The target is CGG triplet repeat-binding protein 1-like, from Aphididae.

Target sequence: MPKDKLSLARRLRSYVQEFGSDTFSHDSSILFCKYCEIKVNCEKKFNVTQHLKTDKHTKAVKRKQEESVISQQKFLTHSSKKSCFNKDLCQALLSANIPLNKLSNNRFRSFLSTYTGKEIPMESTLRQGYVHVIYIETKEKIKS

Starting minibinder sequence: SELSEKSLDLMEMFARKMRREGLGRLSEETLRREFRRIARENGFDLSDEEIEMNFMFFWRLFRR

Predicted complex (target, then binder):
């Protein structure tokens, strides 16, 4: 594993240098696409170049380029607003005893996106990011 | 409670009504009564508890 970790870190550095730090970042173990906001398979260079060709990536680049002109003053505020909606959604689901896995249901997702106008997160985003925080906040309110 | 097709039908019907009739400024209690009335008048086979939980989900999400 130490040899693989050194080789991986060298590859990640080379990928960021070759494809641009505007597009990728790394932490010596993970290659992250800044536009898509996901971890990218980096076992081979081919996997990285295939990610760059995906429709998801191309659309993400176009969207971010269009937003950079308009929202430079609002960048941090925009991210904070998305965070608040995800927490509110998670809280609403938990309070109504709706299992988070219902977010995989296409009809439910379509209903939410249509009537909130928001990007609807995946179940894992809510489970990993917000369930613990909401649980703690609920316990604190009960104690008071 | 389980999010059923009936629950989605009810919530979507109510969301359309709110848009069509401009009900967004009404109080929580008034909207709760309307939500319950619509559920009963349109024959949704949902318990009182299910209707209340569906309303609270809708209210918490769409009023914030």
């Amino acid at each position: 594993m130490p040899k693989d970790k050194l080789s991986l870190a060298r590859r990640l550095r080379s990928y960021v240098q070759e494809f641009g730090s505007d597009t990728f970042s790394h932490d010596s173990s993970i290659l992250f696409c800044k536009y898509c906001e996901i971890k990218v398979n980096c076992e081979k260079k081919f996997n990285v170049t295939q990610h760059l060709k995906t429709d998801k990536h191309t659309k993400a680049v176009k969207r971010k380029q269009e937003e950079s002109v308009i929202s430079q003053q609002k960048f941090l505020t925009h991210s904070s607003k998305k965070s608040c909606f995800n927490k509110d959604l998670c809280q609403a689901l938990l309070s109504a005893n709706i299992p988070l896995n219902k977010l995989s249901n296409n009809r439910f997702r379509s209903f939410l996106s249509t009537y909130t106008g928001k990007e609807i997160p995946m179940e894992s985003t809510l489970r990993q990011g917000y369930v613990h925080v909401i649980y703690i906040e609920t316990k604190e309110k009960i104690k008071s | 409670s389980e999010l059923s097709e009936k629950s989605l039908d009810l919530m979507e019907m109510f969301a359309r009504k709110m848009r069509r009739e401009g009900l967004g400024r009404l109080s929580e209690e008034t909207l709760r009564r309307e939500f319950r009335r619509i559920a009963r008048e349109n024959g949704f086979d949902l318990s009182d508890e299910e209707i209340e939980m569906n309303f609270m989900f809708f209210w918490r999400l769409f009023r914030r």

Every structure and effect reported here rests on computational prediction, not measurement.

Following L8E+F58H+L61F, the binder is predicted to bind the target far more weakly than the starting design, which remains the parent sequence. In the parent, binder L8 lies against target R107 and F108, F58 against target F111, and L61 against target F85, L89 and T116. The mutant cannot be placed reliably on the target. A charge and a polar ring probably suit these largely hydrophobic contacts poorly, but their effects cannot be separated from the added bulk at position 61.

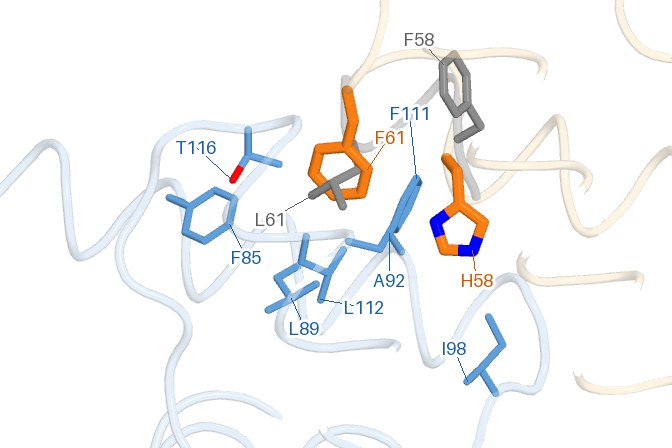
Binder L61F and F58H with target F85, L89, F111 and T116, showing old side chains in gray, new ones in orange and target residues in blue. These views use one predicted model apiece and draw its polar contacts as dashes; the description keeps to bonds found in a majority of the models.

Looking at R19V+F57Q, the predicted binding verdict is strongly unfavorable. Binder F57, on helix 3, normally sits in a hydrophobic pocket formed by target L89, A92, L93, I98, F108 and L112. Binder R19, on helix 1, rests on target Y115 and hydrogen bonds to the backbone of target T114. No dependable binding mode emerges for the mutant, plausibly because polar glutamine fills the pocket badly and valine cannot make the hydrogen bond.

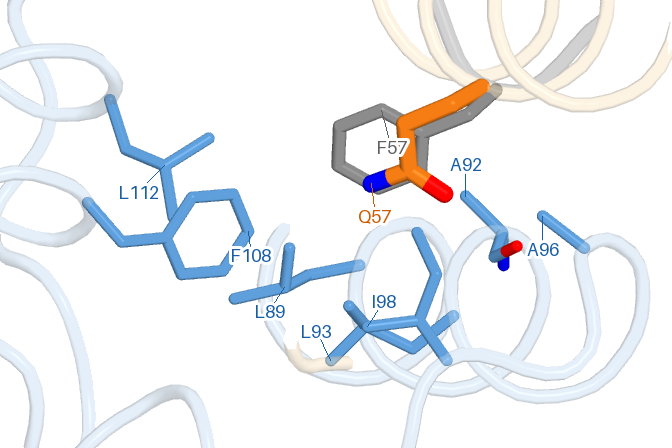
Binder F57Q with target L89, L93, I98 and F108.

Per the model, E12I+A15F+F57I probably lowers affinity for the target sharply. In the parent sequence, binder E12 forms a salt bridge with target R107 and lies along target F111 and Y115, while binder A15 also meets Y115. The mutant's contacts are uncertain. Losing the charge, crowding the tyrosine and taking the ring out of the pocket could each contribute.

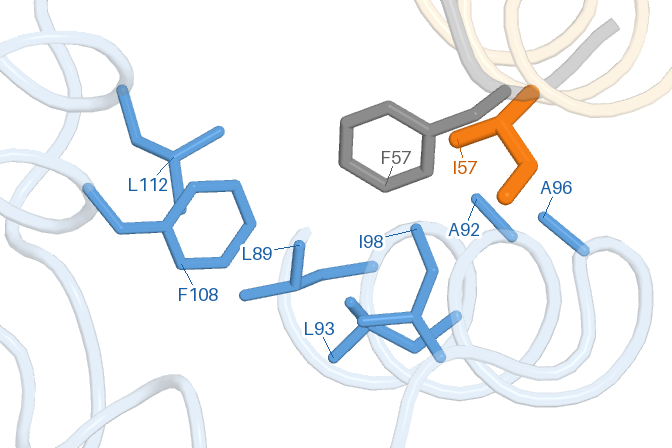
Binder F57I with target A92, L93, F108 and L112.

The expected outcome of R19P+F57Y is a large loss of binding, with no trustworthy pose. Tyrosine keeps the ring of binder F57 but brings a hydroxyl into nonpolar surroundings. Proline removes the side chain that reaches target T114 and Y115, and it may distort helix 1, so this mutant does not show whether tyrosine alone is tolerated.

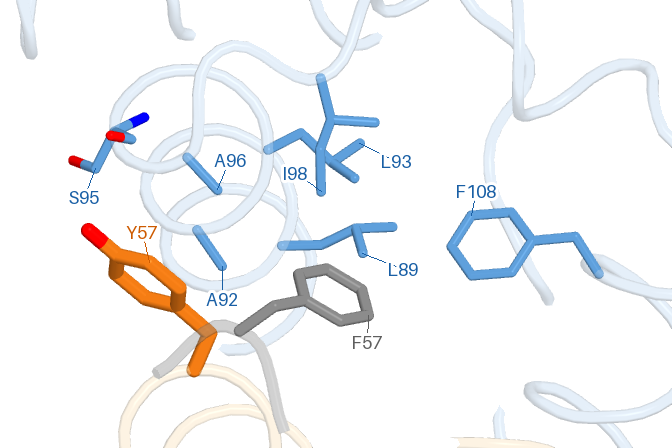
Binder F57Y with target L89, L93, A96 and F108.

E2S+M53N+R64Q on the binder puts predicted binding up relative to the parent sequence. Binder E2 has no stable partner, whereas S2 brushes target N97 and I98. On helix 3, the packing of M53 against target A96 gives way to light contact between N53 and target A96 and N97. At the binder's C terminus, Q64 loses the faint contact R64 makes with target D88. The binder also shifts, and these small differences do not clearly explain the gain. All three changes are carried into the new parent sequence.

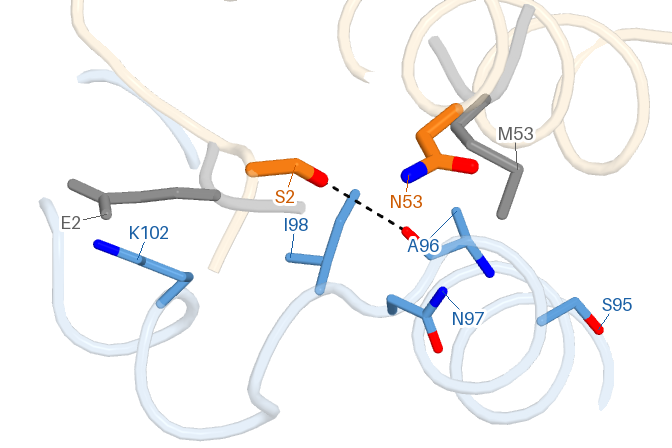
Binder E2S and M53N with target A96, N97 and I98.

Binding is modelled for E5V+F58Y+L61F, which hurts it badly. Binder V5 only grazes target R107, where E5 forms a salt bridge, and Y58 has less contact with target F111 than F58 does. Binder F61 keeps the leucine's partners and adds target D88, A92 and L112, while binder R19 gains a hydrogen bond to the backbone of target Y115. Extra contacts thus do not guarantee a better design: the losses may outweigh them, or the larger ring may itself fit poorly.

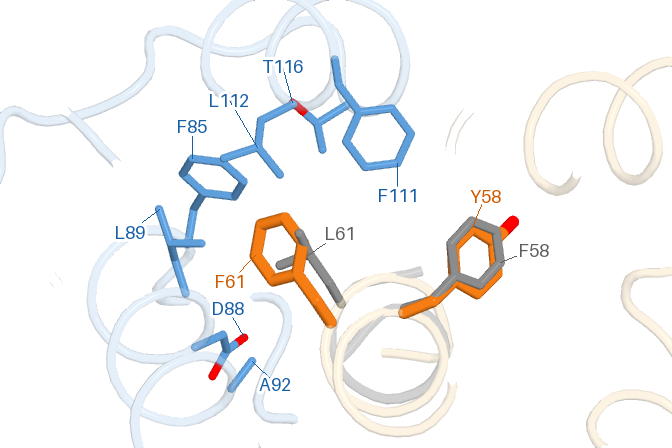
Binder L61F and F58Y with target F85, L89, F111 and L112.

Following S1D+R60F, the binder is expected to bind more weakly than the parent sequence. At the binder's N terminus, D1 turns a glancing contact with target K102 into a salt bridge. On helix 3, R60 lies against target A92 and S95, but F60 keeps only A92, and the pose moves. Arginine may suit the polar S95 better than an aromatic ring does, though neither change is tested alone.

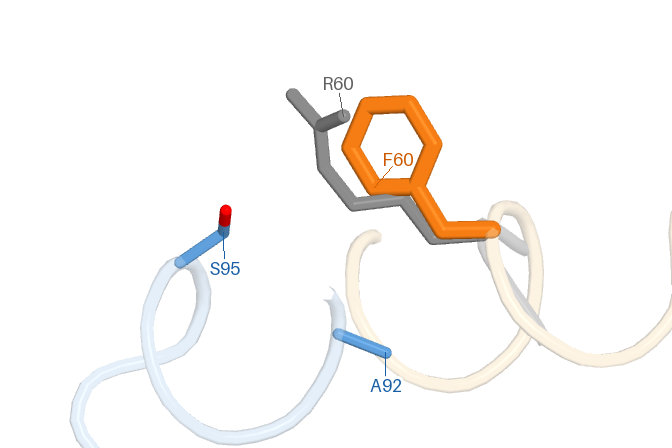
Binder R60F with target A92 and S95.

Looking at L3I+L8A, the computed binding verdict is favorable. Binder L3 lies against target I98, K102 and F108, whereas I3 only skims K102. Binder A8 keeps the leucine's partners, target R107 and F108. As the pose adjusts, binder S4 settles against target K102 and N105, binder E5 trades its salt bridge with target R107 for packing, and binder L61 leaves target F85 and T116. A smaller side chain may let helix 1 seat better, but the credit belongs to the pair. Both changes join the parent sequence.

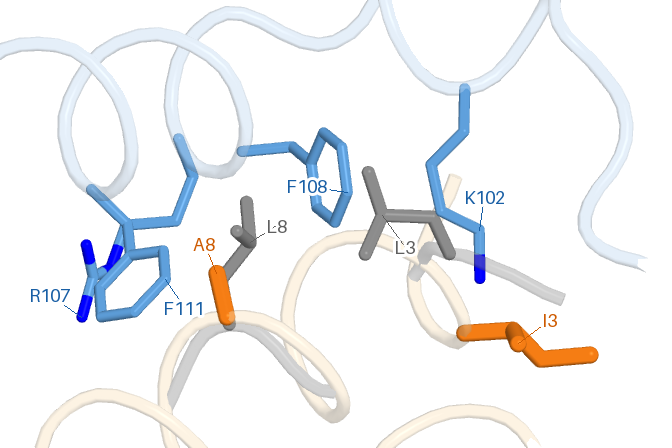
Binder L8A and L3I with target K102, R107 and F108.

Per the model, R19E+F57I probably causes a steep drop in affinity, and the mutant has no well-defined position on the target. In the current parent, binder R19 only brushes target S68, Q72 and Y115, while F57 still fills the hydrophobic pocket. Isoleucine is nonpolar too, but its shorter, branched shape may fail to replace the ring. The charge reversal at position 19 could also matter.

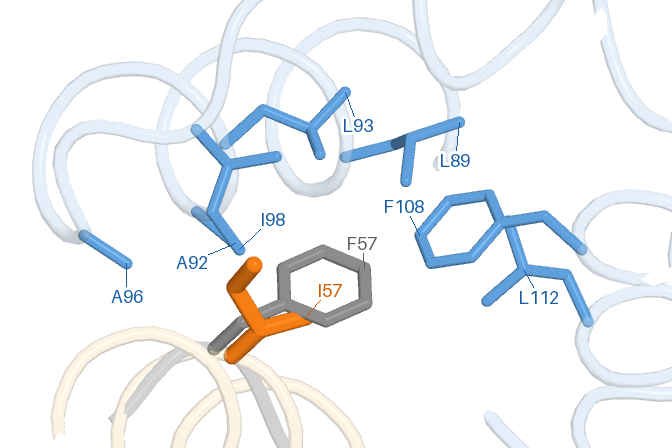
Binder F57I with target L89, I98, F108 and L112.

The predicted outcome of D9W+R20L+F57K is a severe loss of binding. Binder D9 forms a salt bridge with target R107 in the parent sequence, and binder R20 has no lasting contact. The new contacts cannot be assigned, but tryptophan cannot keep that salt bridge, and burying a lysine among target L93, I98 and F108 would likely be costly.

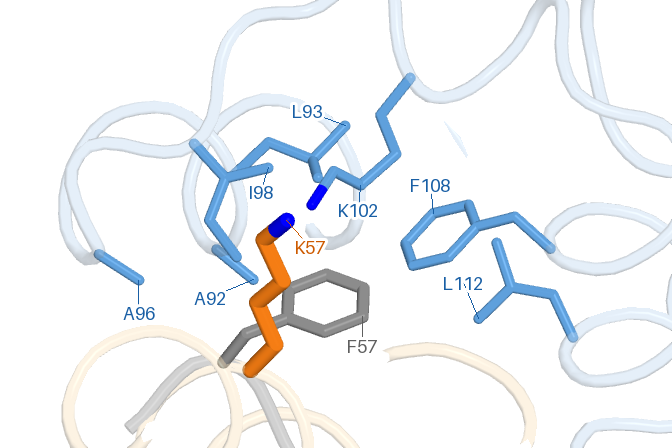
Binder F57K with target L93, I98, K102 and F108.

S1A+R19F on the binder brings computed binding down from that of the parent sequence. Binder A1 loses the slight contact S1 has with target N105. Binder F19 lies against target Q72, F75 and Y115, where R19 makes only passing contacts. That aromatic packing looks reasonable, so the contacts do not readily account for the decline.

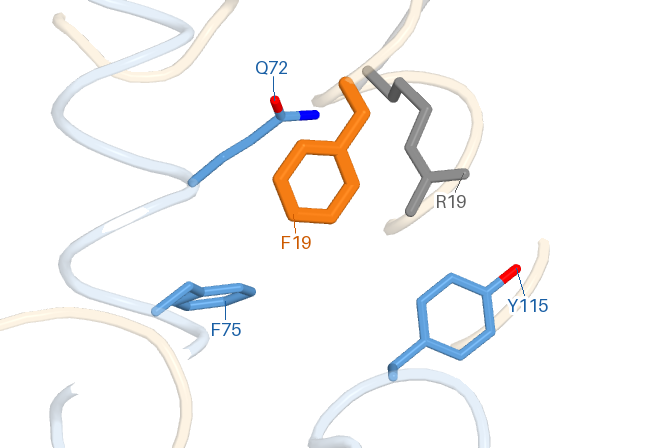
Binder R19F with target Q72, F75 and Y115.

Binding is computed for R25G+N53L+R60V, which harms it greatly and leaves the pose unresolved. In the parent sequence, binder N53 rests on target A96, and binder R60 hydrogen bonds to both the side chain and the backbone of target S95. Valine cannot make those bonds and is a poorer helix former. Binder R25 sits in a loop with no regular target contact, where glycine might loosen the fold. Any of the three changes could contribute.

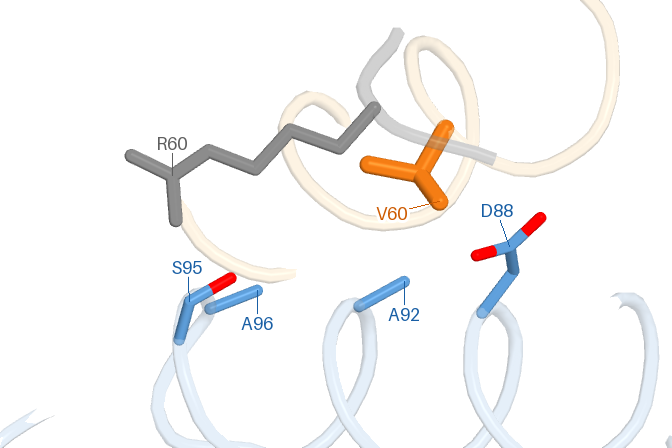
Binder R60V with target A92, S95 and A96.

Following R20S+F62R, the binder is predicted to hold the target much more weakly. Binder position 20 has no steady partner before or after. Binder F62, late in helix 3, nestles among target L76, F111, Y115 and T116, whereas R62 just reaches Y115. The binder shifts: its F58 gains packing and a backbone hydrogen bond with target Y115, but its E12 loses its hold on that tyrosine and its R60 loses the bond to the target S95 backbone. A charge on this hydrophobic patch is the likelier cause, although it is not isolated.

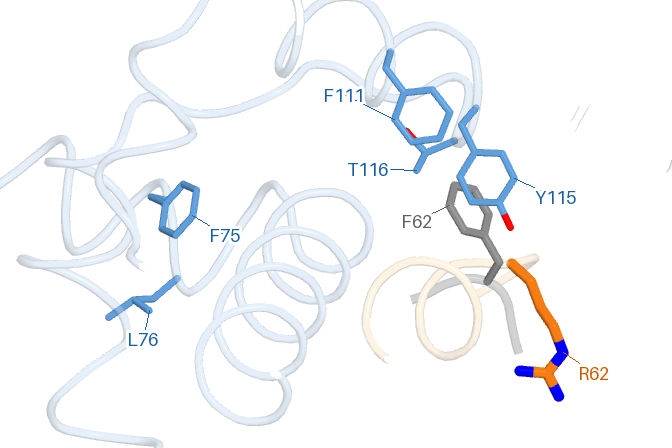
Binder F62R with target L76, F111, Y115 and T116.

Looking at A15W+F57Y, the modelled binding verdict is highly unfavorable. The binder adopts a different pose altogether. Its position 15 leaves target Y115 for Q128 and H132, hydrogen bonding to the latter, and its Y57 lies against target Y135 and K139, away from the pocket. This suggests that the original site cannot accommodate the bulky tryptophan, the added hydroxyl, or the two together.

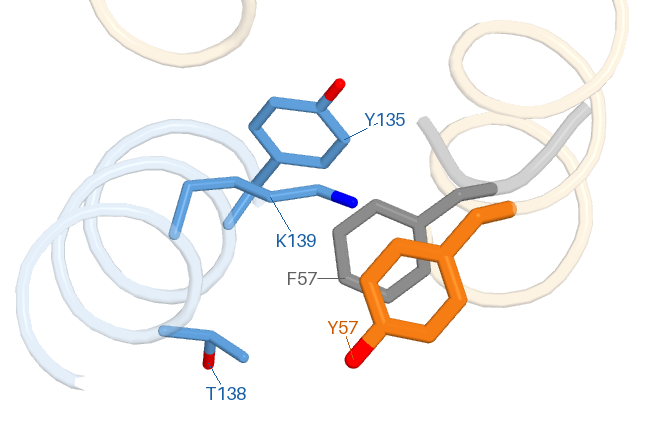
Binder F57Y with target Y135, T138 and K139.

Per the model, A15V+F62G probably lowers affinity by a wide margin, and no convincing complex forms. Glycine removes the ring that covers target L76, F111, Y115 and T116, and it may fray the end of helix 3. Valine adds branching where binder A15 meets target Y115, so both changes could disturb the packing around the same tyrosine.

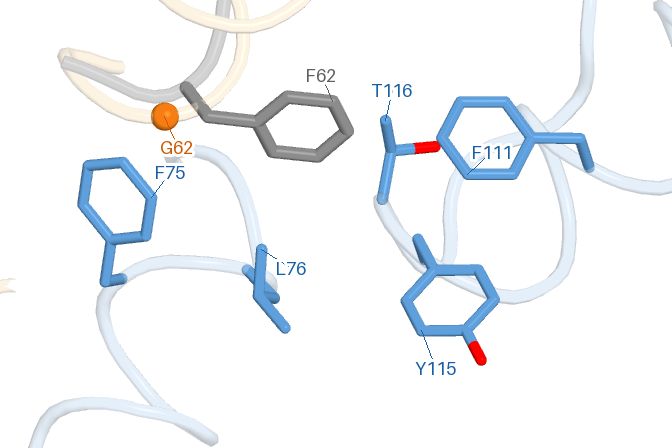
Binder F62G with target F75, L76, F111 and Y115.

The computed outcome of G22S+R25Y+Q64S is a major loss of binding. All three binder positions lie in loops without persistent target contacts in the parent sequence, yet the mutant cannot be positioned with confidence. Direct contacts do not explain this. One possibility is that G22 allows a turn needed to arrange the helices.

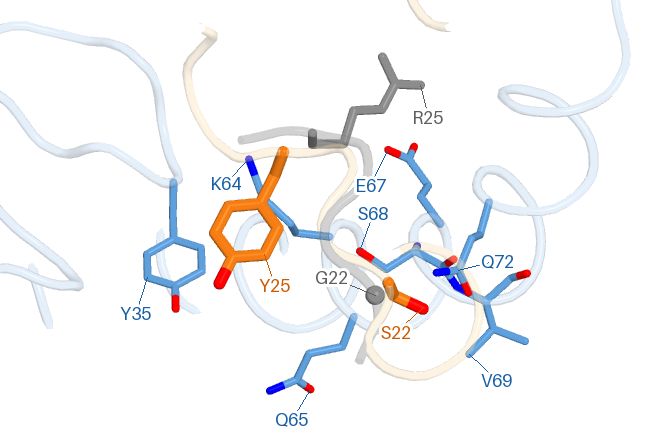
Binder R25Y and G22S with target Q65, S68, V69 and Q72.

The best design overall carries E2S+L3I+L8A+M53N+R64Q. It is predicted to bind far better than the starting design, with a confidently modelled interface.

Final sequence: SSISEKSADLMEMFARKMRREGLGRLSEETLRREFRRIARENGFDLSDEEIENNFMFFWRLFRQ

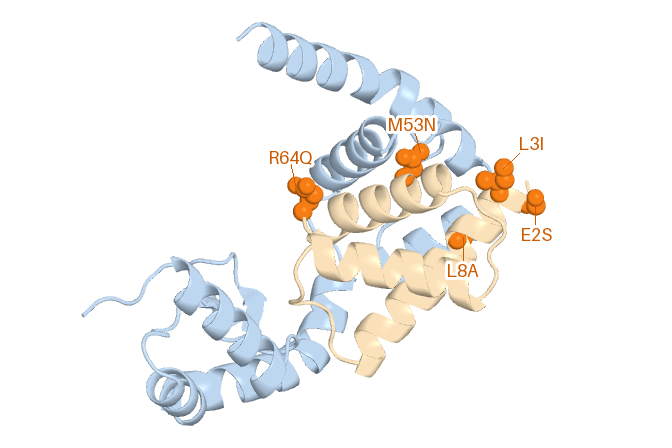
The whole final complex, with the target in pale blue, the binder in pale orange and side chains that differ from the start as orange spheres.

The predictions favor a binder whose helix 3 covers the target's hydrophobic surface. Binder F57 fills the pocket of target L89, A92, L93, I98, F108 and L112, and binder F62 covers target L76, F111, Y115 and T116. Binder F58 and L61 support them against target F111 and L89, respectively. Every mutant that replaces one of these residues fares far worse, though always alongside other changes. Polar side chains appear to suit the edge of this surface, with binder N53 against target A96 and binder R60 hydrogen bonding to target S95.

On helix 1, the favored design has small side chains where it meets the target: S4 at target K102 and N105, S7 hydrogen bonding to target K102, A8 at target R107 and F108, and A15 at target Y115. Binder M11 adds nonpolar contact with target F108 and F111, as M18 does with target F75. The acidic binder residues D9 and E12 pair with target R107, and E12 also hydrogen bonds to target Y115.

The predictions argue against adding charge or polarity at the binder's interface phenylalanines, shrinking them, enlarging A15 or making R60 hydrophobic. They also caution against assuming that binder loops are free to change, or that an added contact means a better design.